# Mutating a nanobody against ribosomal protein bL21c

The target was large ribosomal subunit protein bL21c from Rhodymeniophycidae.

Target sequence: MTYAVLDVSGTQIIVESGKFYDVNHLNANPGDIVHLNRVLFLKGDDNYLVGKPCINSVHVKAIILKHFNNNKVTVFKFKRKKNSRLKKGHRQKLTRIFIQDIIS

Starting nanobody, numbered sequentially along the chain: EVQLVESGGGLVQPGGSLTLSCAASGFTISTYLMAWYRQAPGKKRELVAGILSNGKTFTADSVKGRFTISRDNAKNSVYLQMNSLRAEDTAVYYCAAIDDPPDDPQPPIEYWGQGTLVTVSS

Every structure and outcome below reflects a computational model's view of the interface, not a laboratory measurement.

## Round 1: D100F+E110K

In the binder's CDR3 loop, Asp100 formed salt bridges with target Lys66 and Arg96, while Glu110 only grazed target Phe20. Versus the starting sequence, which served as the working design, this variant was predicted to be a far weaker binder.

The model could not place it reliably on the target. Removing an acid from between two basic side chains was a plausible cause, though the charge reversal at position 110 may have contributed.

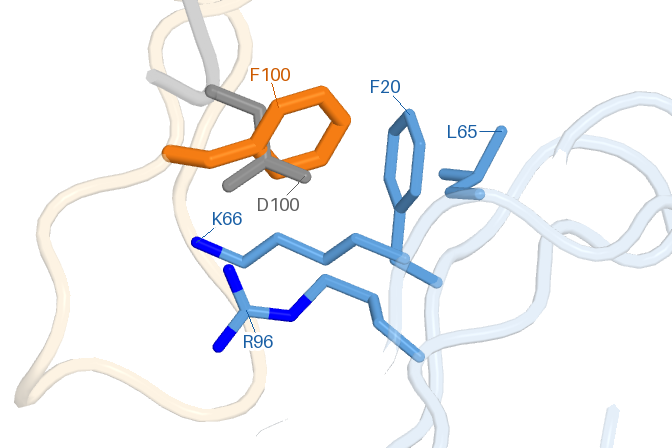
D100F beside target Lys66 and Arg96, with the old side chain in gray, the new one in orange and target residues in blue. In every panel, a dashed line is a polar contact in that particular model; the text counts only contacts that most of the models share.

## Round 2: I29L+Y32L+K56R+F58L

Binder Ile29 and Tyr32, in CDR1, had no lasting target contact. In CDR2, Lys56 rested on target Gly31, and Phe58 on target Ile63, Phe98 and Gln100. Were the binder to take on these mutations, the expected result would be essentially no change in binding, so they were not kept.

Both CDR1 leucines stayed out of contact, Arg56 added a hydrogen bond to the target's Gly31 backbone, and Leu58 touched the same residues as Phe58. An extra hydrogen bond did not guarantee a better design.

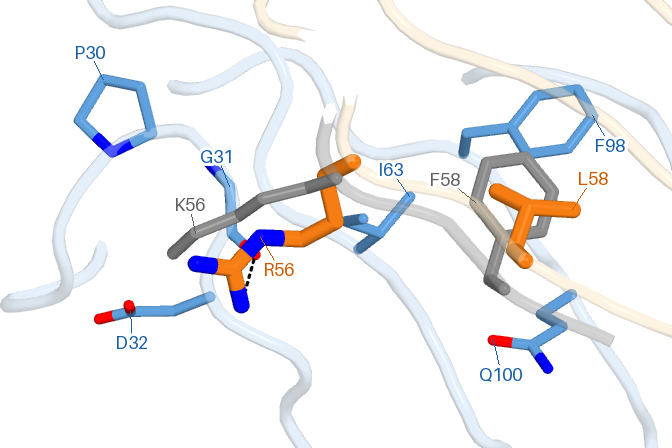
F58L and K56R with target Gly31, Ile63, Phe98 and Gln100.

## Round 3: F58L+Q106N

Binder Phe58 lay against target Ile63, Phe98 and Gln100, and Gln106 in CDR3 made a backbone hydrogen bond to target Arg96. Per the model, the pair probably enhanced recognition of the target, and this variant became the working design.

Both new residues kept those contacts. Elsewhere, binder Lys43 gained a salt bridge with target Asp45, while binder Lys44 and Leu52 settled against target Glu16 and Ile63, respectively. The smaller side chains may have let the nanobody sit differently, but neither mutation could be credited alone.

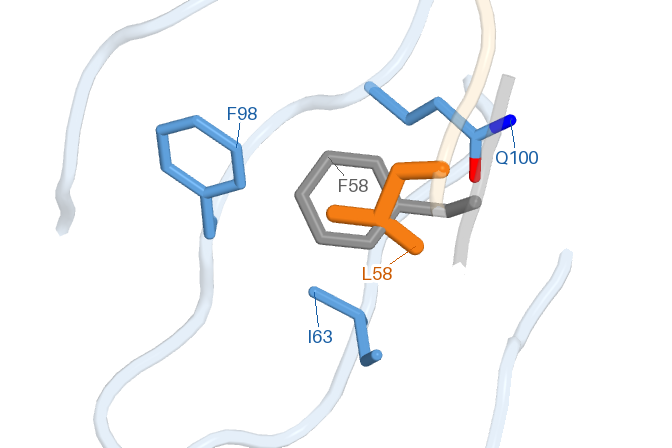
F58L against target Ile63, Phe98 and Gln100.

## Round 4: D100Q+P105E

Binder Asp100 paired with target Lys66 and Arg96. Pro105, also in CDR3, leaned on target Phe68 and made a backbone hydrogen bond to Arg96. With both mutations in place, the binder was predicted to underperform the working design severely.

No dependable binding arrangement emerged. Glutamine cannot form salt bridges, and glutamate lacks proline's rigid, nonpolar ring, so either mutation could have been responsible.

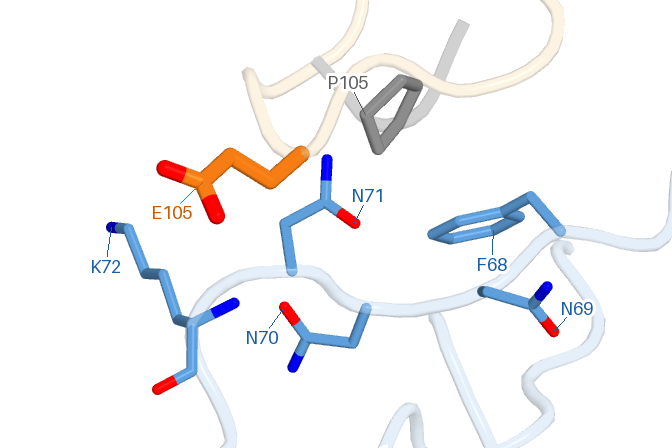
P105E near target Phe68, Asn69 and Asn71.

## Round 5: D100Q+P107D

Binder Asp100 bridged target Lys66 and Arg96, whereas Pro107 in CDR3 only brushed that arginine. The computed verdict on this pair was that it strongly destabilized binding.

The variant's contacts could not be established. The loop's net charge was unchanged, which suggested that an acid elsewhere could not stand in for Asp100, although losing a proline may also have loosened the loop.

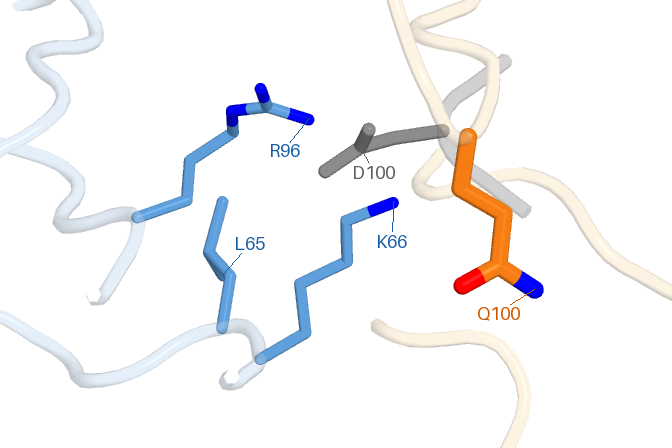
D100Q beside target Leu65, Lys66 and Arg96.

## Round 6: K56R+L58T

In the working design, Lys56 hydrogen-bonded to the backbone of target Gly31 and lay along target Ile33 and Ile63. Binder Leu58 covered target Ile63, Phe98 and Gln100. After these mutations, the modelled binder held the target more loosely than the working design did.

Arg56 kept the hydrogen bond but rested on Gly31 instead of the two isoleucines. Thr58 gained a hydrogen bond to target Gln100 and lost touch with Phe98. The new polar contact probably did not repay the lost hydrophobic packing.

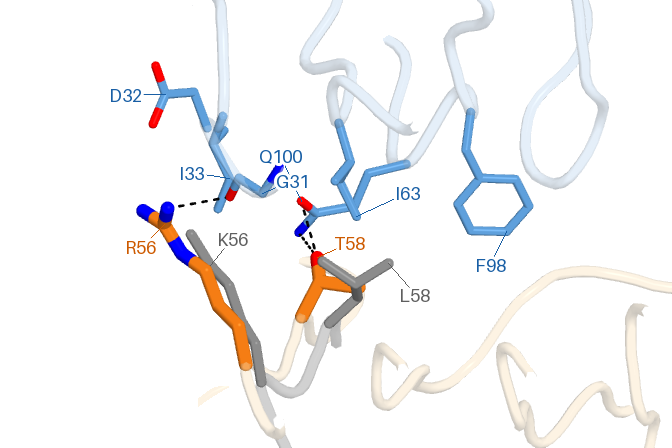
K56R and L58T with target Gly31, Ile33, Ile63, Phe98 and Gln100.

## Round 7: I98T+D100S+D104L+P107T

All four positions lay in CDR3. Ile98 touched target Phe20, Asp100 paired with target Lys66 and Arg96, Asp104 made a backbone hydrogen bond to that lysine, and Pro107 skimmed the arginine. Versus the working design, the variant was predicted to be much the weaker binder.

The model found no convincing complex. Losing two acids beside a basic patch was a likely cause, but the individual effects could not be separated.

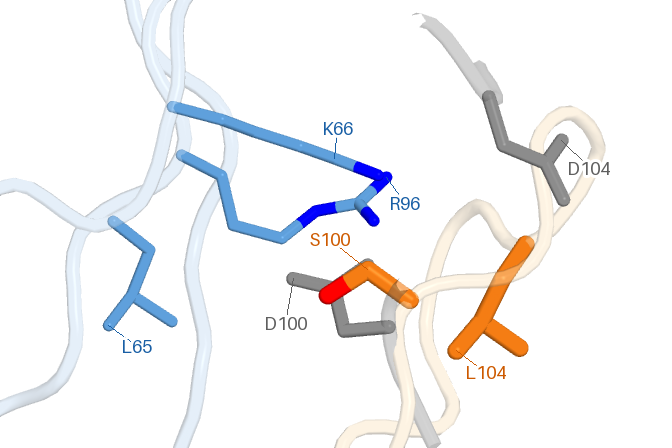
D100S and D104L near target Lys66 and Arg96, with the variant laid onto the earlier design's pose.

## Round 8: L58N+D100E+P101L+P107E

Binder Leu58 sat on target Ile63, Phe98 and Gln100. In CDR3, Asp100 held its salt bridges, Pro101 made a backbone hydrogen bond to target Lys66, and Pro107 lightly met target Arg96. Were the binder to adopt this set, the predicted result would be a large loss of binding.

Its placement was too uncertain to read contacts from. Glutamate preserved the charge at position 100, but its extra length, a polar residue at 58 or the removal of two prolines could each have hurt.

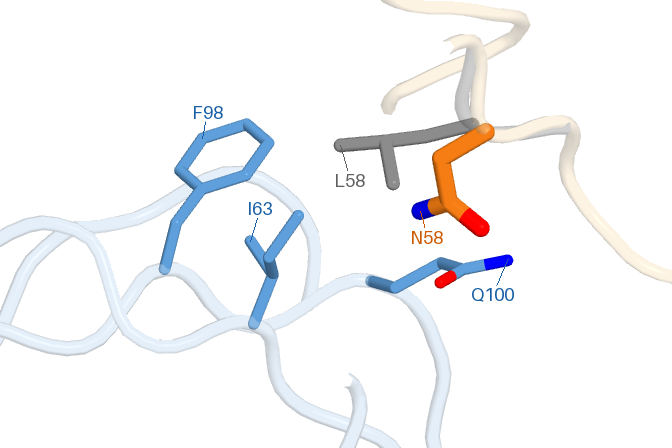
L58N near target Ile63, Phe98 and Gln100, superimposed on the earlier design's pose.

## Round 9: T59N+P101N+D103W+P105L

Binder Thr59 (CDR2), Pro101 and Pro105 made backbone hydrogen bonds to target Gln100, Lys66 and Arg96, respectively. Pro105 also met target Phe68, and binder Asp103 grazed target Lys66 and His67. Per the model, these mutations probably impaired recognition severely.

No reliable complex formed even though Asp100 remained. Backbone hydrogen bonds depend on loop shape, which replacing two prolines and adding a bulky tryptophan may have disturbed.

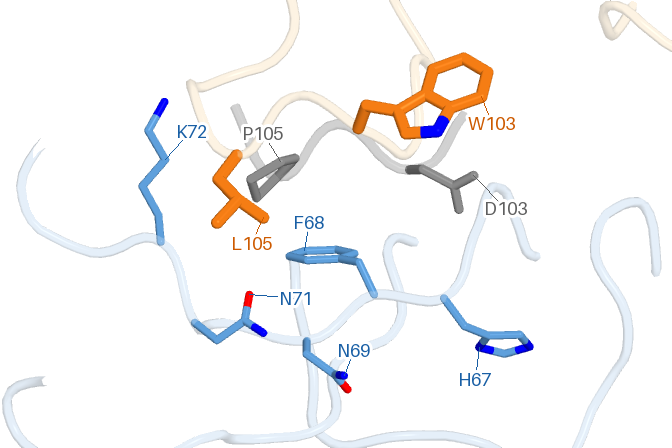
P105L and D103W near target His67, Phe68 and Asn69.

## Round 10: P107G+P108L

Binder Pro107 scarcely reached target Arg96, while its CDR3 neighbor Pro108 nestled against target Phe20 and Arg96. With this pair in place, the modelled binder appeared to fall far short of the working design.

The model could not settle on a bound position. Consecutive prolines restrict a backbone, so replacing both probably made the loop more flexible, and leucine may also have fitted poorly where Pro108 had been.

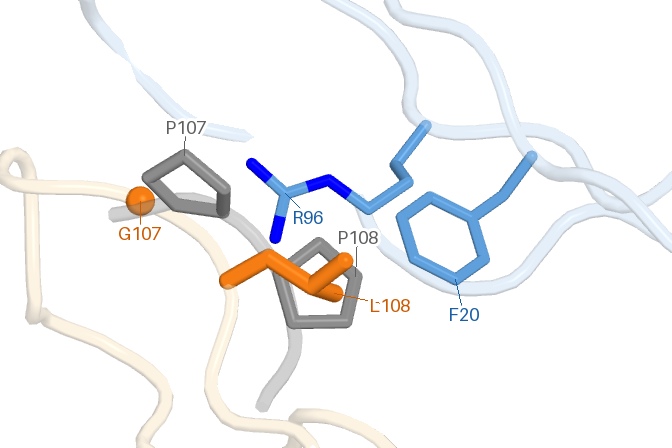
P108L and P107G beside target Phe20 and Arg96.

## Round 11: K56R+P101S

Binder Lys56 contacted target Gly31, Ile33 and Ile63, and binder Pro101 made a backbone hydrogen bond to target Lys66. The prediction classed this change as destabilizing for binding.

Both positions kept their hydrogen bonds, but Arg56 lay against Gly31 and Ile33 and no longer reached Ile63. Binder Lys43 and Lys44 also lost their contacts with target Asp45 and Glu16. These scattered losses suggested a shift in how the nanobody sat, which either mutation might have caused.

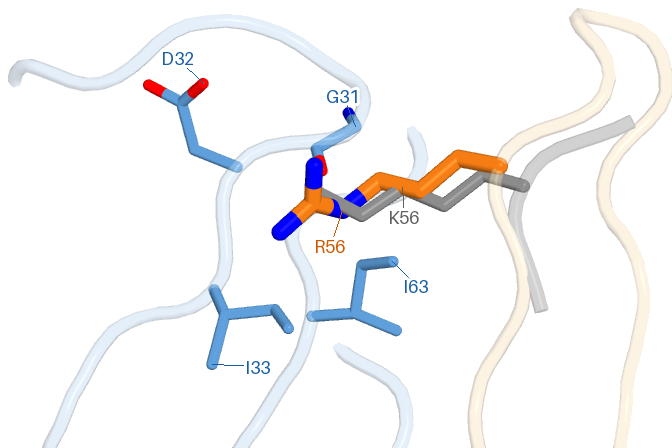
K56R beside target Gly31, Ile33 and Ile63.

## Round 12: L58N+D100Y

Binder Leu58 rested on target Ile63, Phe98 and Gln100, while binder Asp100 engaged target Lys66 and Arg96. After both mutations, the binder was expected to grip the target far more loosely than the working design did.

There were no trustworthy contacts to inspect. The chemistry seemed mismatched at both sites, with a polar amide facing a largely hydrophobic patch and an uncharged ring facing two positive charges.

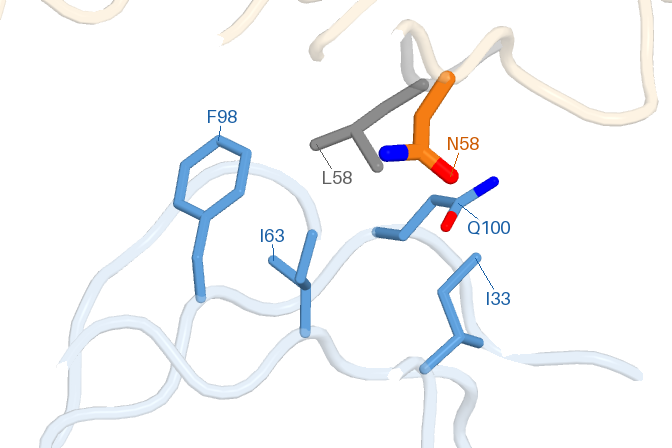
L58N with target Ile33, Ile63, Phe98 and Gln100, overlaid on the earlier design's pose.

## Round 13: L58I+D100E

Binder Leu58 touched target Ile63, Phe98 and Gln100, and binder Asp100 formed salt bridges with target Lys66 and Arg96. Versus the working design, this variant was computed to be by far the weaker binder.

Although both mutations were conservative, no credible complex resulted. Position 100 may have required aspartate's short reach as well as its charge, though isoleucine's different branching at 58 could not be ruled out.

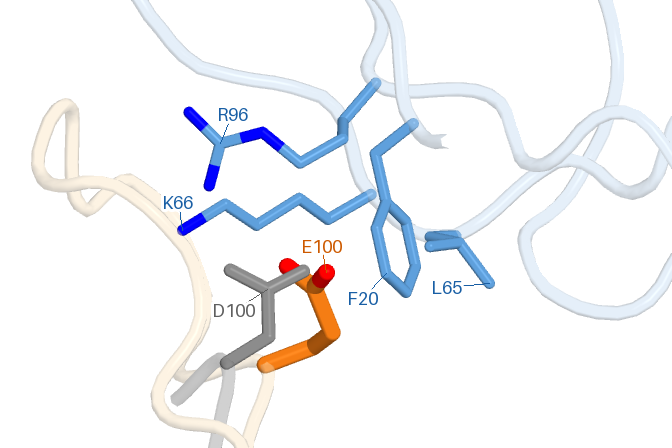
D100E beside target Phe20, Lys66 and Arg96.

## Round 14: K56I+D100W

Binder Lys56 hydrogen-bonded to target Gly31 and touched Ile33 and Ile63, while binder Asp100 paired with target Lys66 and Arg96. Were the binder to carry both mutations, a steep loss of binding would be expected.

The model again gave no reliable placement. Tryptophan probably crowded the basic site without balancing its charge, and isoleucine offered no side-chain hydrogen bond.

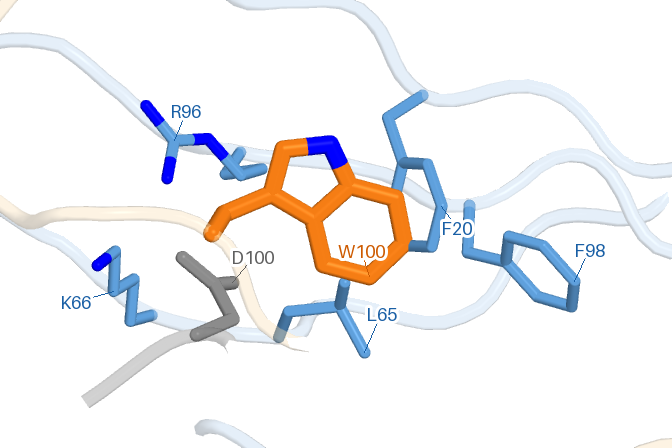
D100W near target Phe20, Lys66 and Arg96, laid onto the earlier design's pose.

## Round 15: I98Y+P101Q

In CDR3, Ile98 lay against target Phe20, and Pro101 made a backbone hydrogen bond to target Lys66. Per the model, the pair probably improved recognition of the target, and both mutations joined the working design.

Tyr98 still met Phe20 and Gln101 kept the backbone bond, while binder Lys44 lost its contact with target Glu16. The contacts alone did not explain the gain. An aromatic ring may have suited Phe20 better, but the glutamine could also have contributed.

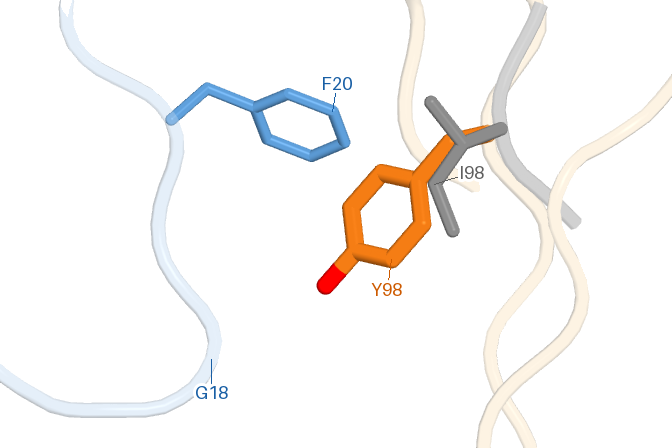
I98Y beside target Gly18 and Phe20.

## Round 16: L33F+N54I+L58F+N106Q

Leu33 in CDR1 touched target Phe20, and Asn54 in CDR2 had no lasting contact. Binder Leu58 covered target Ile63, Phe98 and Gln100, and binder Asn106 made a backbone hydrogen bond to target Arg96. With these mutations in place, the binder was predicted to outbind the working design. All four were carried forward, undoing both mutations from round 3.

Phe33 reached target Phe98 as well as Phe20, and Ile54 just brushed target Gly31. Positions 58 and 106 kept their partners, while binder Lys56 lost contact with target Ile63. A larger aromatic cluster was a plausible reason for the gain, although L33F was never tested alone.

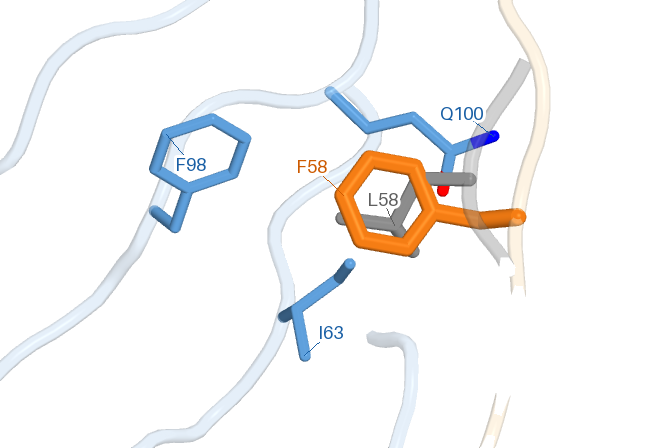
L58F against target Ile63, Phe98 and Gln100.

## Round 17: F33I+K56G+T59Y+P108L

Binder Phe33 lay against target Phe20 and Phe98, and binder Lys56 contacted target Gly31 and Ile33. Thr59 made a backbone hydrogen bond to target Gln100, and Pro108 sat on target Phe20 and Arg96. The computed verdict was a marked destabilization of binding, and the set was dropped.

The variant could not be positioned with confidence. It lost an aromatic ring, a hydrogen-bonding side chain and a loop proline at once, and it shared P108L with the similarly poor variant of round 10.

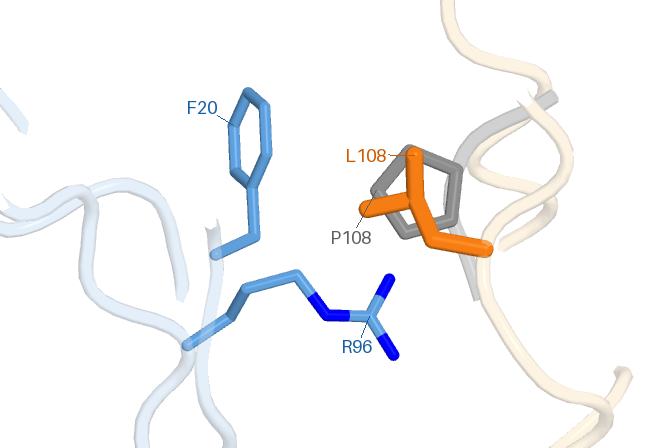
P108L beside target Phe20 and Arg96.

## The final design and what the target favors

The best design came from round 16 and differed from the start by L33F+N54I+I98Y+P101Q. It was predicted to bind far better than the starting nanobody, with moderate confidence in the modelled interface.

Final sequence: EVQLVESGGGLVQPGGSLTLSCAASGFTISTYFMAWYRQAPGKKRELVAGILSIGKTFTADSVKGRFTISRDNAKNSVYLQMNSLRAEDTAVYYCAAYDDQPDDPQPPIEYWGQGTLVTVSS

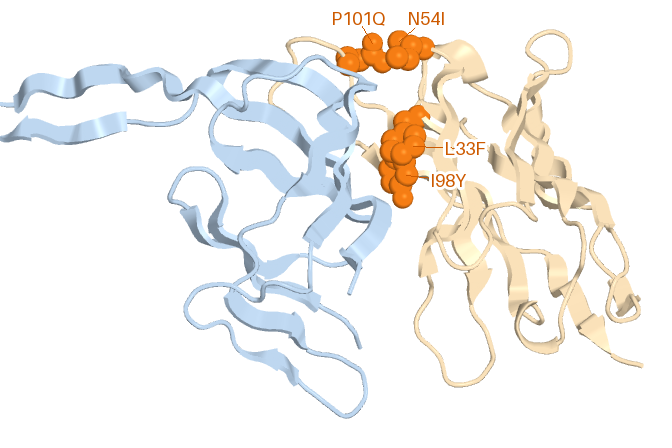
The final complex, with the target in pale blue, the binder in pale orange and side chains that differ from the start as orange spheres.

The predictions favored aspartate at binder position 100, paired with target Lys66 and Arg96. Every variant that replaced it, even with glutamate, fared far worse, though each carried other mutations too.

They also favored hydrophobic cover for the target's strands: aromatic binder residues at 33 and 98 against target Phe20, and phenylalanine or leucine at 58 against target Ile63 and Phe98. Binder Lys56 linked to target Gly31, and framework residues Tyr37 and Leu47 supported the interface around target Gly18.

Finally, they favored keeping binder Pro105 and Pro108, which probably shaped CDR3 for its backbone hydrogen bonds to target Lys66 and Arg96, whereas position 101 accepted glutamine. The combinations to avoid were those that replaced Asp100, put a polar residue at 58, or stripped prolines from binder positions 105 to 108.